# Substitutions in an antibody Fv directed at an Acetobacter helix-turn-helix protein

The surface covered by the binder comprised helices and adjoining loops of an HTH cro/C1-type domain-containing protein from Acetobacter, and presented a mixture of charged, polar and hydrophobic side chains. All structures and effects on binding described here were computed, and none was measured in the laboratory.

Target sequence: MTPDDIKTARQKAGLTQQESADMMRVHLRTWQKWEYGKREMSLGLLEMFLILSREPNVSNDHAADLERETE

Starting Fv: VH: QVQLPESGPRLVKPSETLSLTCSVSGESISSDSYYWTWIRQHPGKGLEWIGNILDNGTPDYSPSLKTRLTISIDTSKNQFYLRLNSATAADTAVYYCARLSDIIIDGDFDYDLIDVWGQGTTVTVSS VL: DIVMTQSPLSLPVTPGEPASISCRSSQSLLIRGLIDLLDWYLQKPGQSPQLLIYLVSNRFSGVPDRFSGSGSGTYFTLKISRVEAEDVGVYYCMQSYAIPPTFGQGTKVEIK

Structure prediction before any mutation:
């Protein structure tokens, strides 16, 4: 996953870096390291972010959500 | 020994731009482990975080100052800079540059410490 | 912004006696149910601030063990078990839970 992919995913979700860090339960610095290319964000973590950013209070239905997001 | 001397004009007229330089000595400003930061100290309001910058030029700004604020870095000179437009009396303060050092907690949580501070420079905004 | 409130604002002490400073945040600083994002700084007379305690209770390098921190959530305490003359200055708590990071107004410790 590239830093640009991470930034695009956050911006598409309409979230600040702080809100994204809070959602992932990491410090703001951790999120910034992912987005700035200082630390690799695994595909699993990015997938978790995408699921949480669509429906932060509902059960994990990530496969259907991911297909729907590309439209 | 790492030192972070601040420099710039000590008197700024209202509506003019406040400009400061932090000269990093004793280590390279290019680092994966550090953010470079500006903090100011108001006589009656205490300490206020202004913003950060990474060695790649990516800044992070206090929301209350963002519209007037530019932080920049020049790795070839080992310096980073503060520029605050449209100065008012509320900008009168001691300005510190400082280093944020990263620690990792539980293997996956990054946390920043302000572990080195400059000497501070007083800037007065007055007619 | 998260408001950090310190008490007392002025603390005259006799050398050798204990001192205690409290810091209260306007919201919880607790993340992951385990980590409170609260640090303490000391500014000695005529000096820049210096890091004293990070993440509530961890002493920074070179900080004497007479300094200790405790607390969780919205209420935090810095203690000095036996105050020495070199401990005079202004103590600040700081939160880094949210942007912007914010400081308490300071507690001035001085010898009476």
């Amino acid at each position: 996953m590239t830093p640009d992919d991470i930034k695009t995913a956050r911006q598409k979700a309409g979230l600040t870096q702080q809100e994204s860090a809070d959602m992932m339960r990491v410090h703001l610095r951790t999120w910034q390291k992912w987005e700035y290319g200082k630390r690799e964000m695994s595909l699993g973590l990015l997938e978790m972010f995408l699921i949480l950013s669509r429906e932060p209070n509902v059960s994990n239905d990530h496969a259907a959500d991911l297909e729907r997001e590309t439209e | 020994q790492v030192q972070l001397p601040e420099s710039g004009p000590r008197l700024v007229k209202p509506s003019e731009t406040l400009s400061l330089t932090c000269s990093v000595s004793g280590e390279s400003i290019s680092s994966d482990s550090y953010y470079w930061t500006w903090i100011r100290q108001h006589p009656g309001k205490g300490l206020e975080w202004i913003g950060n910058i990474l060695d790649n030029g990516t800044p992070d700004y206090s929301p209350s100052l963002k519209t007037r604020l530019t932080i920049s870095i020049d790795t070839s000179k080992n310096q980073f800079y503060l520029r605050l437009n449209s100065a008012t009396a509320a900008d009168t303060a001691v300005y510190y540059c400082a280093r944020l050092s990263d620690i990792i907690i539980d293997g996956d949580f990054d946390y920043d410490l302000i572990d080195v501070w400059g000497q501070g420079t007083t800037v007065t905004v007055s007619s | 912004d998260i408001v950090m409130t310190q008490s007392p604002l002025s603390l005259p002490v006799t050398p050798g006696e204990p001192a205690s400073i409290s810091c209260r945040s306007s919201q919880s600083l607790l993340i992951r149910g385990l980590i409170d994002l609260l640090d303490w700084y000391l500014q000695k007379p005529g000096q820049s601030p210096q890091l004293l305690i990070y993440l509530v209770s961890n002493r920074f390098s070179g900080v004497p063990d007479r300094f200790s921190g405790s607390g969780s959530g919205t209420y935090f305490t810095l203690k000095i078990s036996r105050v020495e003359a070199e401990d005079v200055g202004v103590y600040y708590c700081m939160q880094s839970y949210a942007i912007p990071p914010t400081f308490g107004q300071g507690t001035k410790v001085e010898i009476k």

Binder residues carry the prefix H: (heavy chain) or L: (light chain) and are numbered sequentially along each chain; target residues have no prefix. Each mutant was built from, and compared with, the best design so far, called the working design. Initially this was the starting Fv, which could not be placed reliably on the target.

## L:L37H and L:Y97P

With L:L37H in CDR-L1 and L:Y97P in CDR-L3, predicted binding was weaker. The pair made one side chain more polar and replaced an aromatic residue with rigid proline. Neither design had a dependable pose, so contacts offered no explanation.

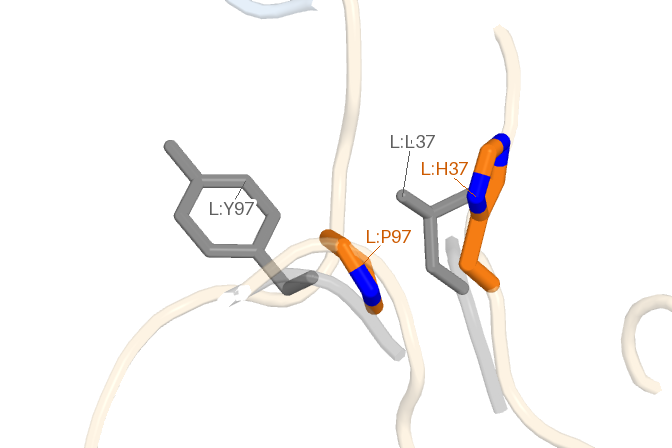
L:L37H and L:Y97P, with the old binder overlaid on the new pose and no target residue near enough to draw; close-ups show old side chains in gray, new ones in orange and target residues in blue. Only one of the repeated predictions is pictured each time, with dashes for its possible hydrogen bonds; the text follows the consensus of the predictions, so the two can differ.

## H:Y35L

H:Y35L left predicted binding essentially unchanged. Exchanging this CDR-H1 ring for a smaller aliphatic group did not settle the binder's position, and the starting Fv remained the working design.

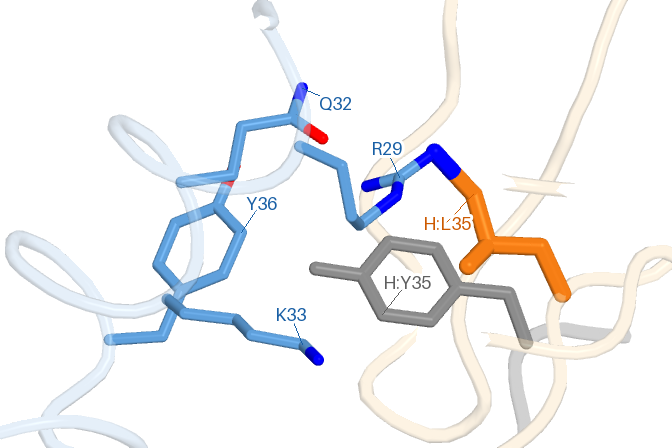
H:Y35L with target residues R29, Q32, K33 and Y36.

## H:Y35F and H:N52D

The mutant combining H:Y35F and H:N52D was predicted to bind far more tightly and became the working design. A well-defined pose emerged, with H:F35 lying against R29 and K33, and H:D52 in CDR-H2 forming a salt bridge with R29. A ring can cover the aliphatic stems of basic side chains while a carboxylate pairs with a charged tip. Both may have helped, but their contributions were not separated.

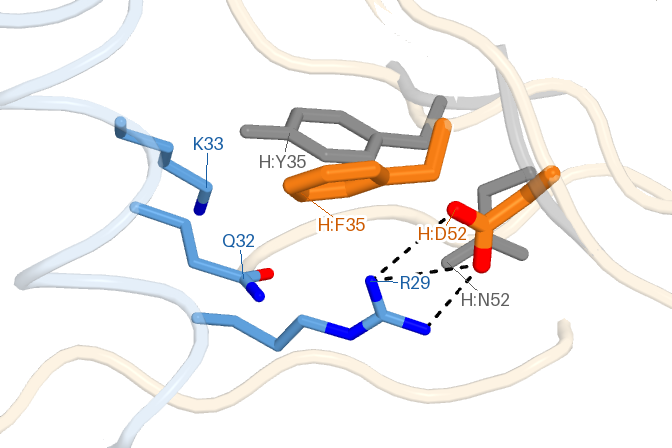
H:Y35F and H:N52D with R29, Q32 and K33, the old binder overlaid on the new pose.

## L:L37F

Predicted binding weakened with L:L37F. Like leucine, phenylalanine rested against H27, but the surroundings shifted. Contacts formed between L:I31 and H27 and between H:D110 and K33, while H:L100 left R29, H:Y111 left H27 and H:D110 lost its hydrogen bond to T30. The larger ring may have displaced CDR-H3.

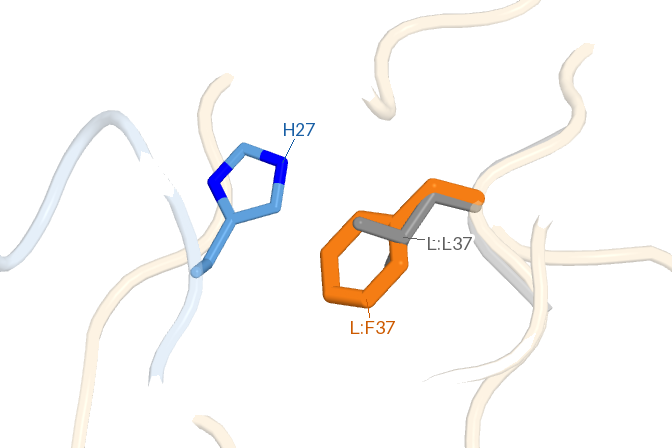
L:L37F beside H27, the old binder overlaid on the new pose.

## H:F35L and H:T58F

Together, H:F35L and H:T58F gave weaker predicted binding. Leucine kept the contact with R29 but not K33, and phenylalanine met Y36 as threonine had. H:L100 also lost R29. New contacts from H:D32 and H:N56 to K38, and from H:D110 to H27, evidently did not compensate. Poorer coverage of R29 and K33 was one possible cause.

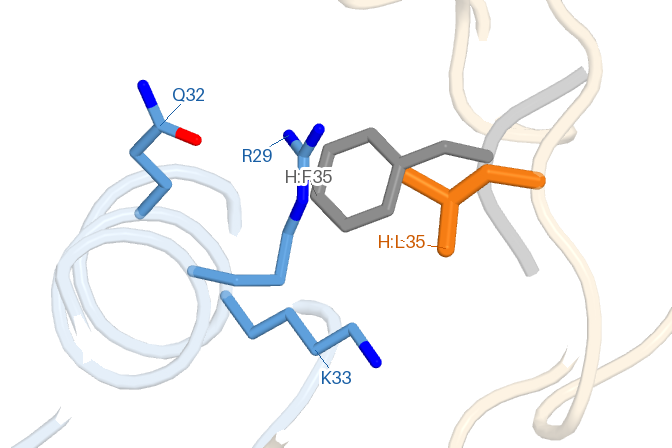
H:F35L with R29, Q32 and K33.

## H:D32N and L:I99T

The mutant carrying H:D32N and L:I99T was predicted to bind more weakly. H:D32 had only grazed K38, and the neutral asparagine made no lasting contact. In CDR-L3, isoleucine had nestled against L28, whereas the smaller threonine merely brushed L28 and Q18. Either lost charge or lost packing could have been responsible.

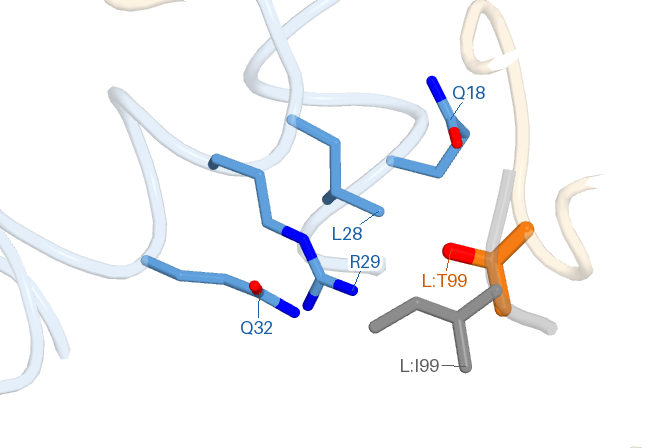
L:I99T with Q18, L28, R29 and Q32.

## H:D102T

H:D102T weakened predicted binding. In CDR-H3, a salt bridge to K33 became a neutral hydrogen bond, and a new bridge between H:D32 and K38 did not make up the difference. This single substitution suggested that K33 was better served by a negative charge than by a hydroxyl.

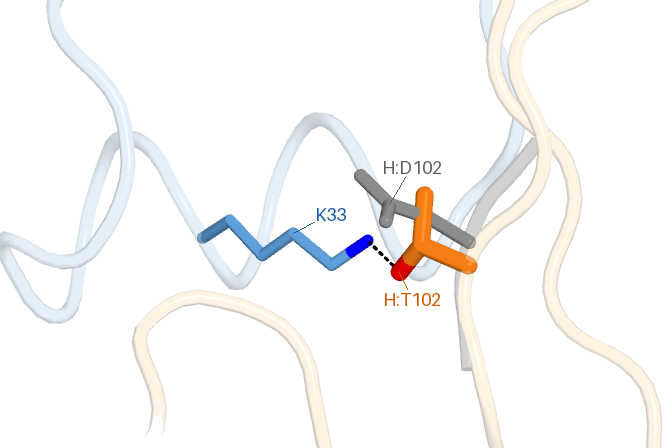
H:D102T beside K33.

## H:L100V and H:F109L

Predicted binding was much weaker after H:L100V and H:F109L, and the pose became uncertain. H:L100 had lain against R29, and H:F109 against V26 and H27. Both CDR-H3 replacements were hydrophobic but smaller, suggesting that reach or shape mattered at one or both positions.

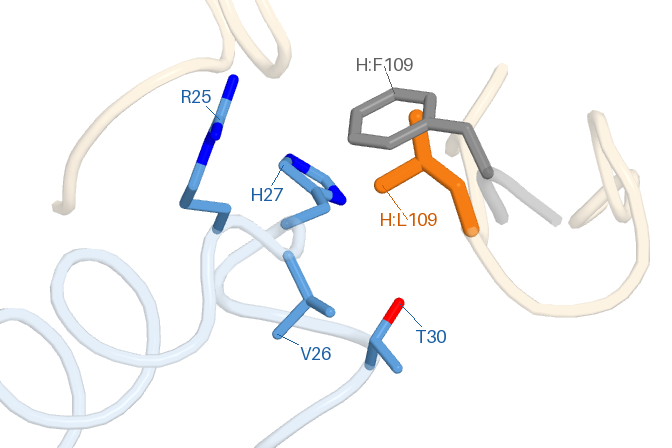
H:F109L with R25, V26, H27 and T30.

## L:I99Q

L:I99Q made no appreciable difference to predicted binding and was not retained. Glutamine preserved isoleucine's contact with L28 and added a hydrogen bond to Q32, while H:D60 came against Y36. The cost of removing water from the amide may have offset these gains.

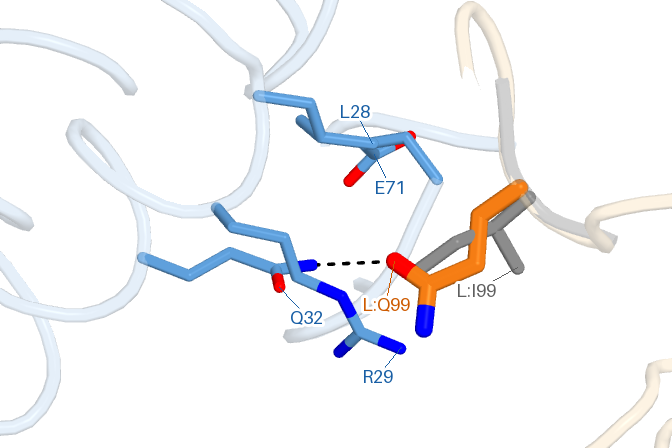
L:I99Q with L28, R29, Q32 and E71.

## H:L54Q and H:Y111R

With H:L54Q and H:Y111R, the Fv was predicted to bind far more weakly and had no reliable placement. H:L54 had packed against Y36 and K38, and H:Y111 against H27. Glutamine made the first site more polar, and arginine brought positive charge toward an already basic surface; either could have been disruptive.

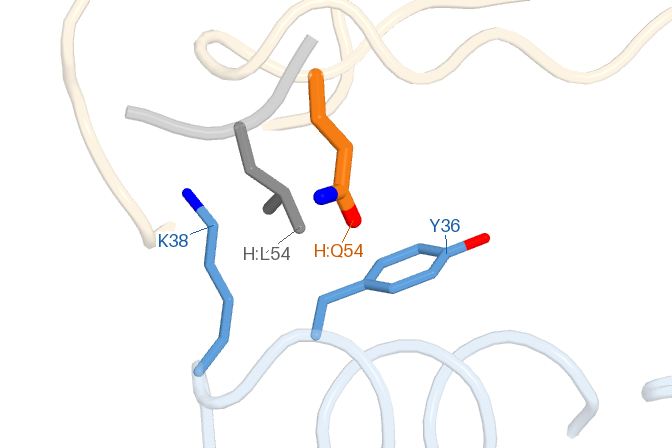
H:L54Q with Y36 and K38.

## H:D52E and H:F109W

Introducing H:D52E and H:F109W led to weaker predicted binding. Glutamate kept the salt bridge to R29, but tryptophan retained only V26 of phenylalanine's two partners. H:Y111 also lost H27, H:L54 lost K38, and H:N56 traded its hydrogen bond to the Y36 backbone for packing. Although H:D108 reached L45, the larger side chains appeared to have disturbed the fit.

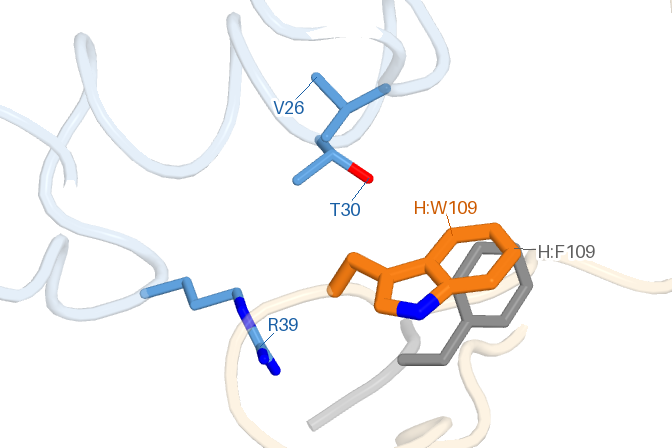
H:F109W with V26, T30 and R39, the old binder overlaid on the new pose.

## H:D102Q and L:I31F

H:D102Q with L:I31F made predicted binding far weaker, leaving the pose unresolved. Glutamine removed the charge that had paired with K33, a plausible liability given H:D102T. Phenylalanine might also have crowded V26, against which the CDR-L1 isoleucine had rested.

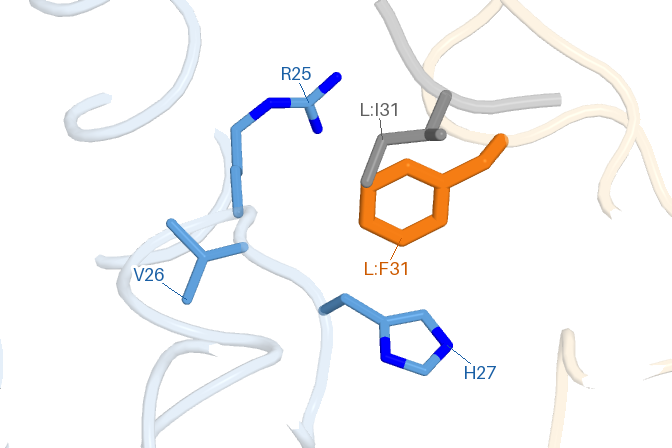
L:I31F with R25, V26 and H27.

## H:S33D and H:I104E

Predicted binding was stronger with H:S33D and H:I104E, and both entered the working design. Serine in CDR-H1 had simply touched K33; aspartate packed against K33 and K38 and formed salt bridges with K33 and R39. H:D110 meanwhile lost its hydrogen bond to T30 and its bridge to K33. Position H:104 made no persistent contact before or after. H:D33 was therefore the likelier contributor, although H:E104 may have added longer-range attraction.

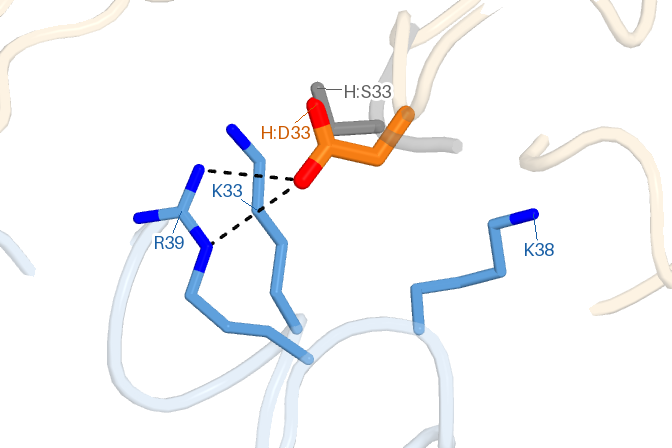
H:S33D with K33, K38 and R39.

## L:I99L

The L:I99L mutant was predicted to bind more tightly and became the working design. Isoleucine had by then contacted both L28 and R29, whereas leucine contacted only L28, so the contacts did not explain the gain. Leucine's different branching may have fitted L28 more comfortably.

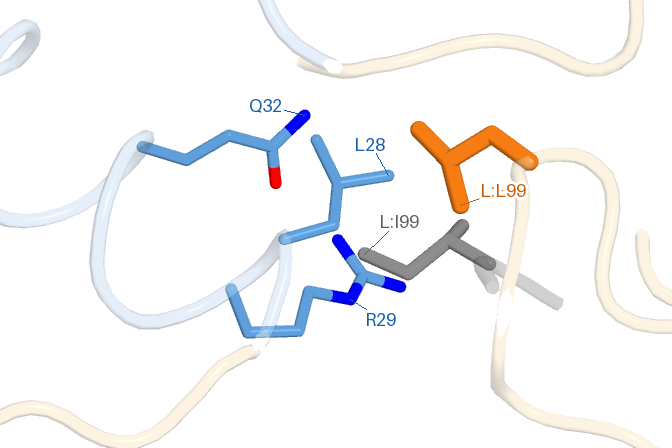
L:I99L with L28, R29 and Q32.

## H:D52N and H:T58N

Combining H:D52N with H:T58N greatly weakened predicted binding, and no trustworthy pose remained. The first substitution removed the charge paired with R29; the second put an amide where threonine had packed against Y36. Loss of the salt bridge was a plausible cause, but was not tested alone.

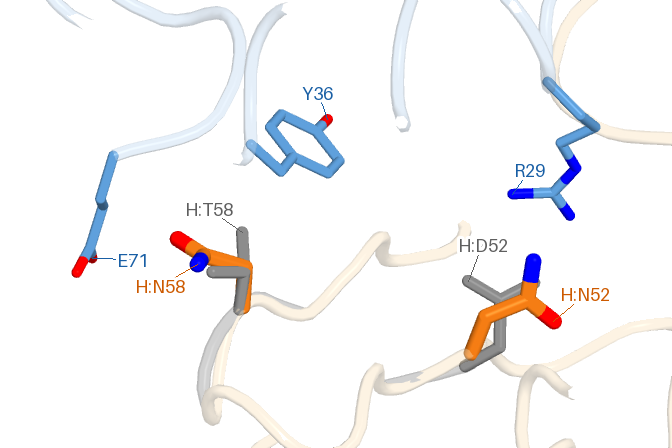
H:D52N and H:T58N with R29, Y36 and E71, the mutant overlaid on the earlier pose.

## H:L54H and H:T58N

The pair H:L54H and H:T58N gave far weaker predicted binding, without a reliable pose. More polar groups replaced two side chains that had flanked Y36, with H:L54 also touching K38. Because H:T58N was shared with the preceding mutant, it could have contributed to both declines.

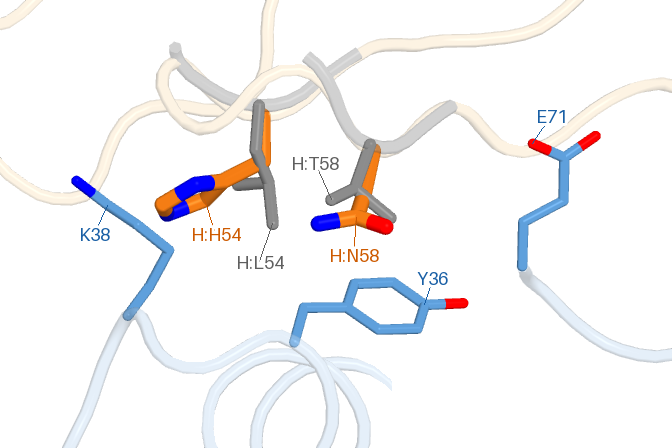
H:L54H and H:T58N with Y36, K38 and E71, the mutant overlaid on the earlier pose.

## The resulting design and the target's preferences

The best design overall carried H:S33D, H:Y35F, H:N52D, H:I104E and L:I99L. It had a confidently modelled interface and was predicted to bind far more tightly than the starting Fv.

Final Fv: VH: QVQLPESGPRLVKPSETLSLTCSVSGESISSDDYFWTWIRQHPGKGLEWIGDILDNGTPDYSPSLKTRLTISIDTSKNQFYLRLNSATAADTAVYYCARLSDIEIDGDFDYDLIDVWGQGTTVTVSS VL: DIVMTQSPLSLPVTPGEPASISCRSSQSLLIRGLIDLLDWYLQKPGQSPQLLIYLVSNRFSGVPDRFSGSGSGTYFTLKISRVEAEDVGVYYCMQSYALPPTFGQGTKVEIK

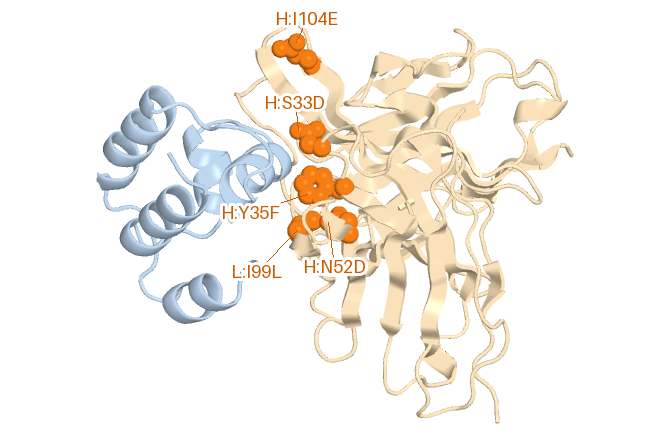
The final complex, with the target in pale blue, the binder in pale orange and side chains differing from the start as orange spheres.

The predictions favored carboxylates facing the target's basic residues. H:D52 paired with R29, H:D33 and H:D102 with both K33 and R39, H:D55 with K38, H:D110 with R39 and H:D112 with K33. Of these, only H:D102 was tested by a single substitution.

They also favored closely fitting hydrophobic or aromatic groups: H:F35 and H:L100 against R29, H:L54 with the small H:T58 against Y36, H:F109 and H:Y111 against H27, L:I31 against V26, and L:L99 against L28. Hydrogen bonds from H:D60 to Q32 and Y36, and from L:Y97 to D22, supplemented this packing.

The changes to avoid, on these predictions, were neutralizing the salt-bridging aspartates, enlarging L:L37, resizing the CDR-H3 packing residues and placing more polar groups beside Y36, although much of that evidence came from paired substitutions.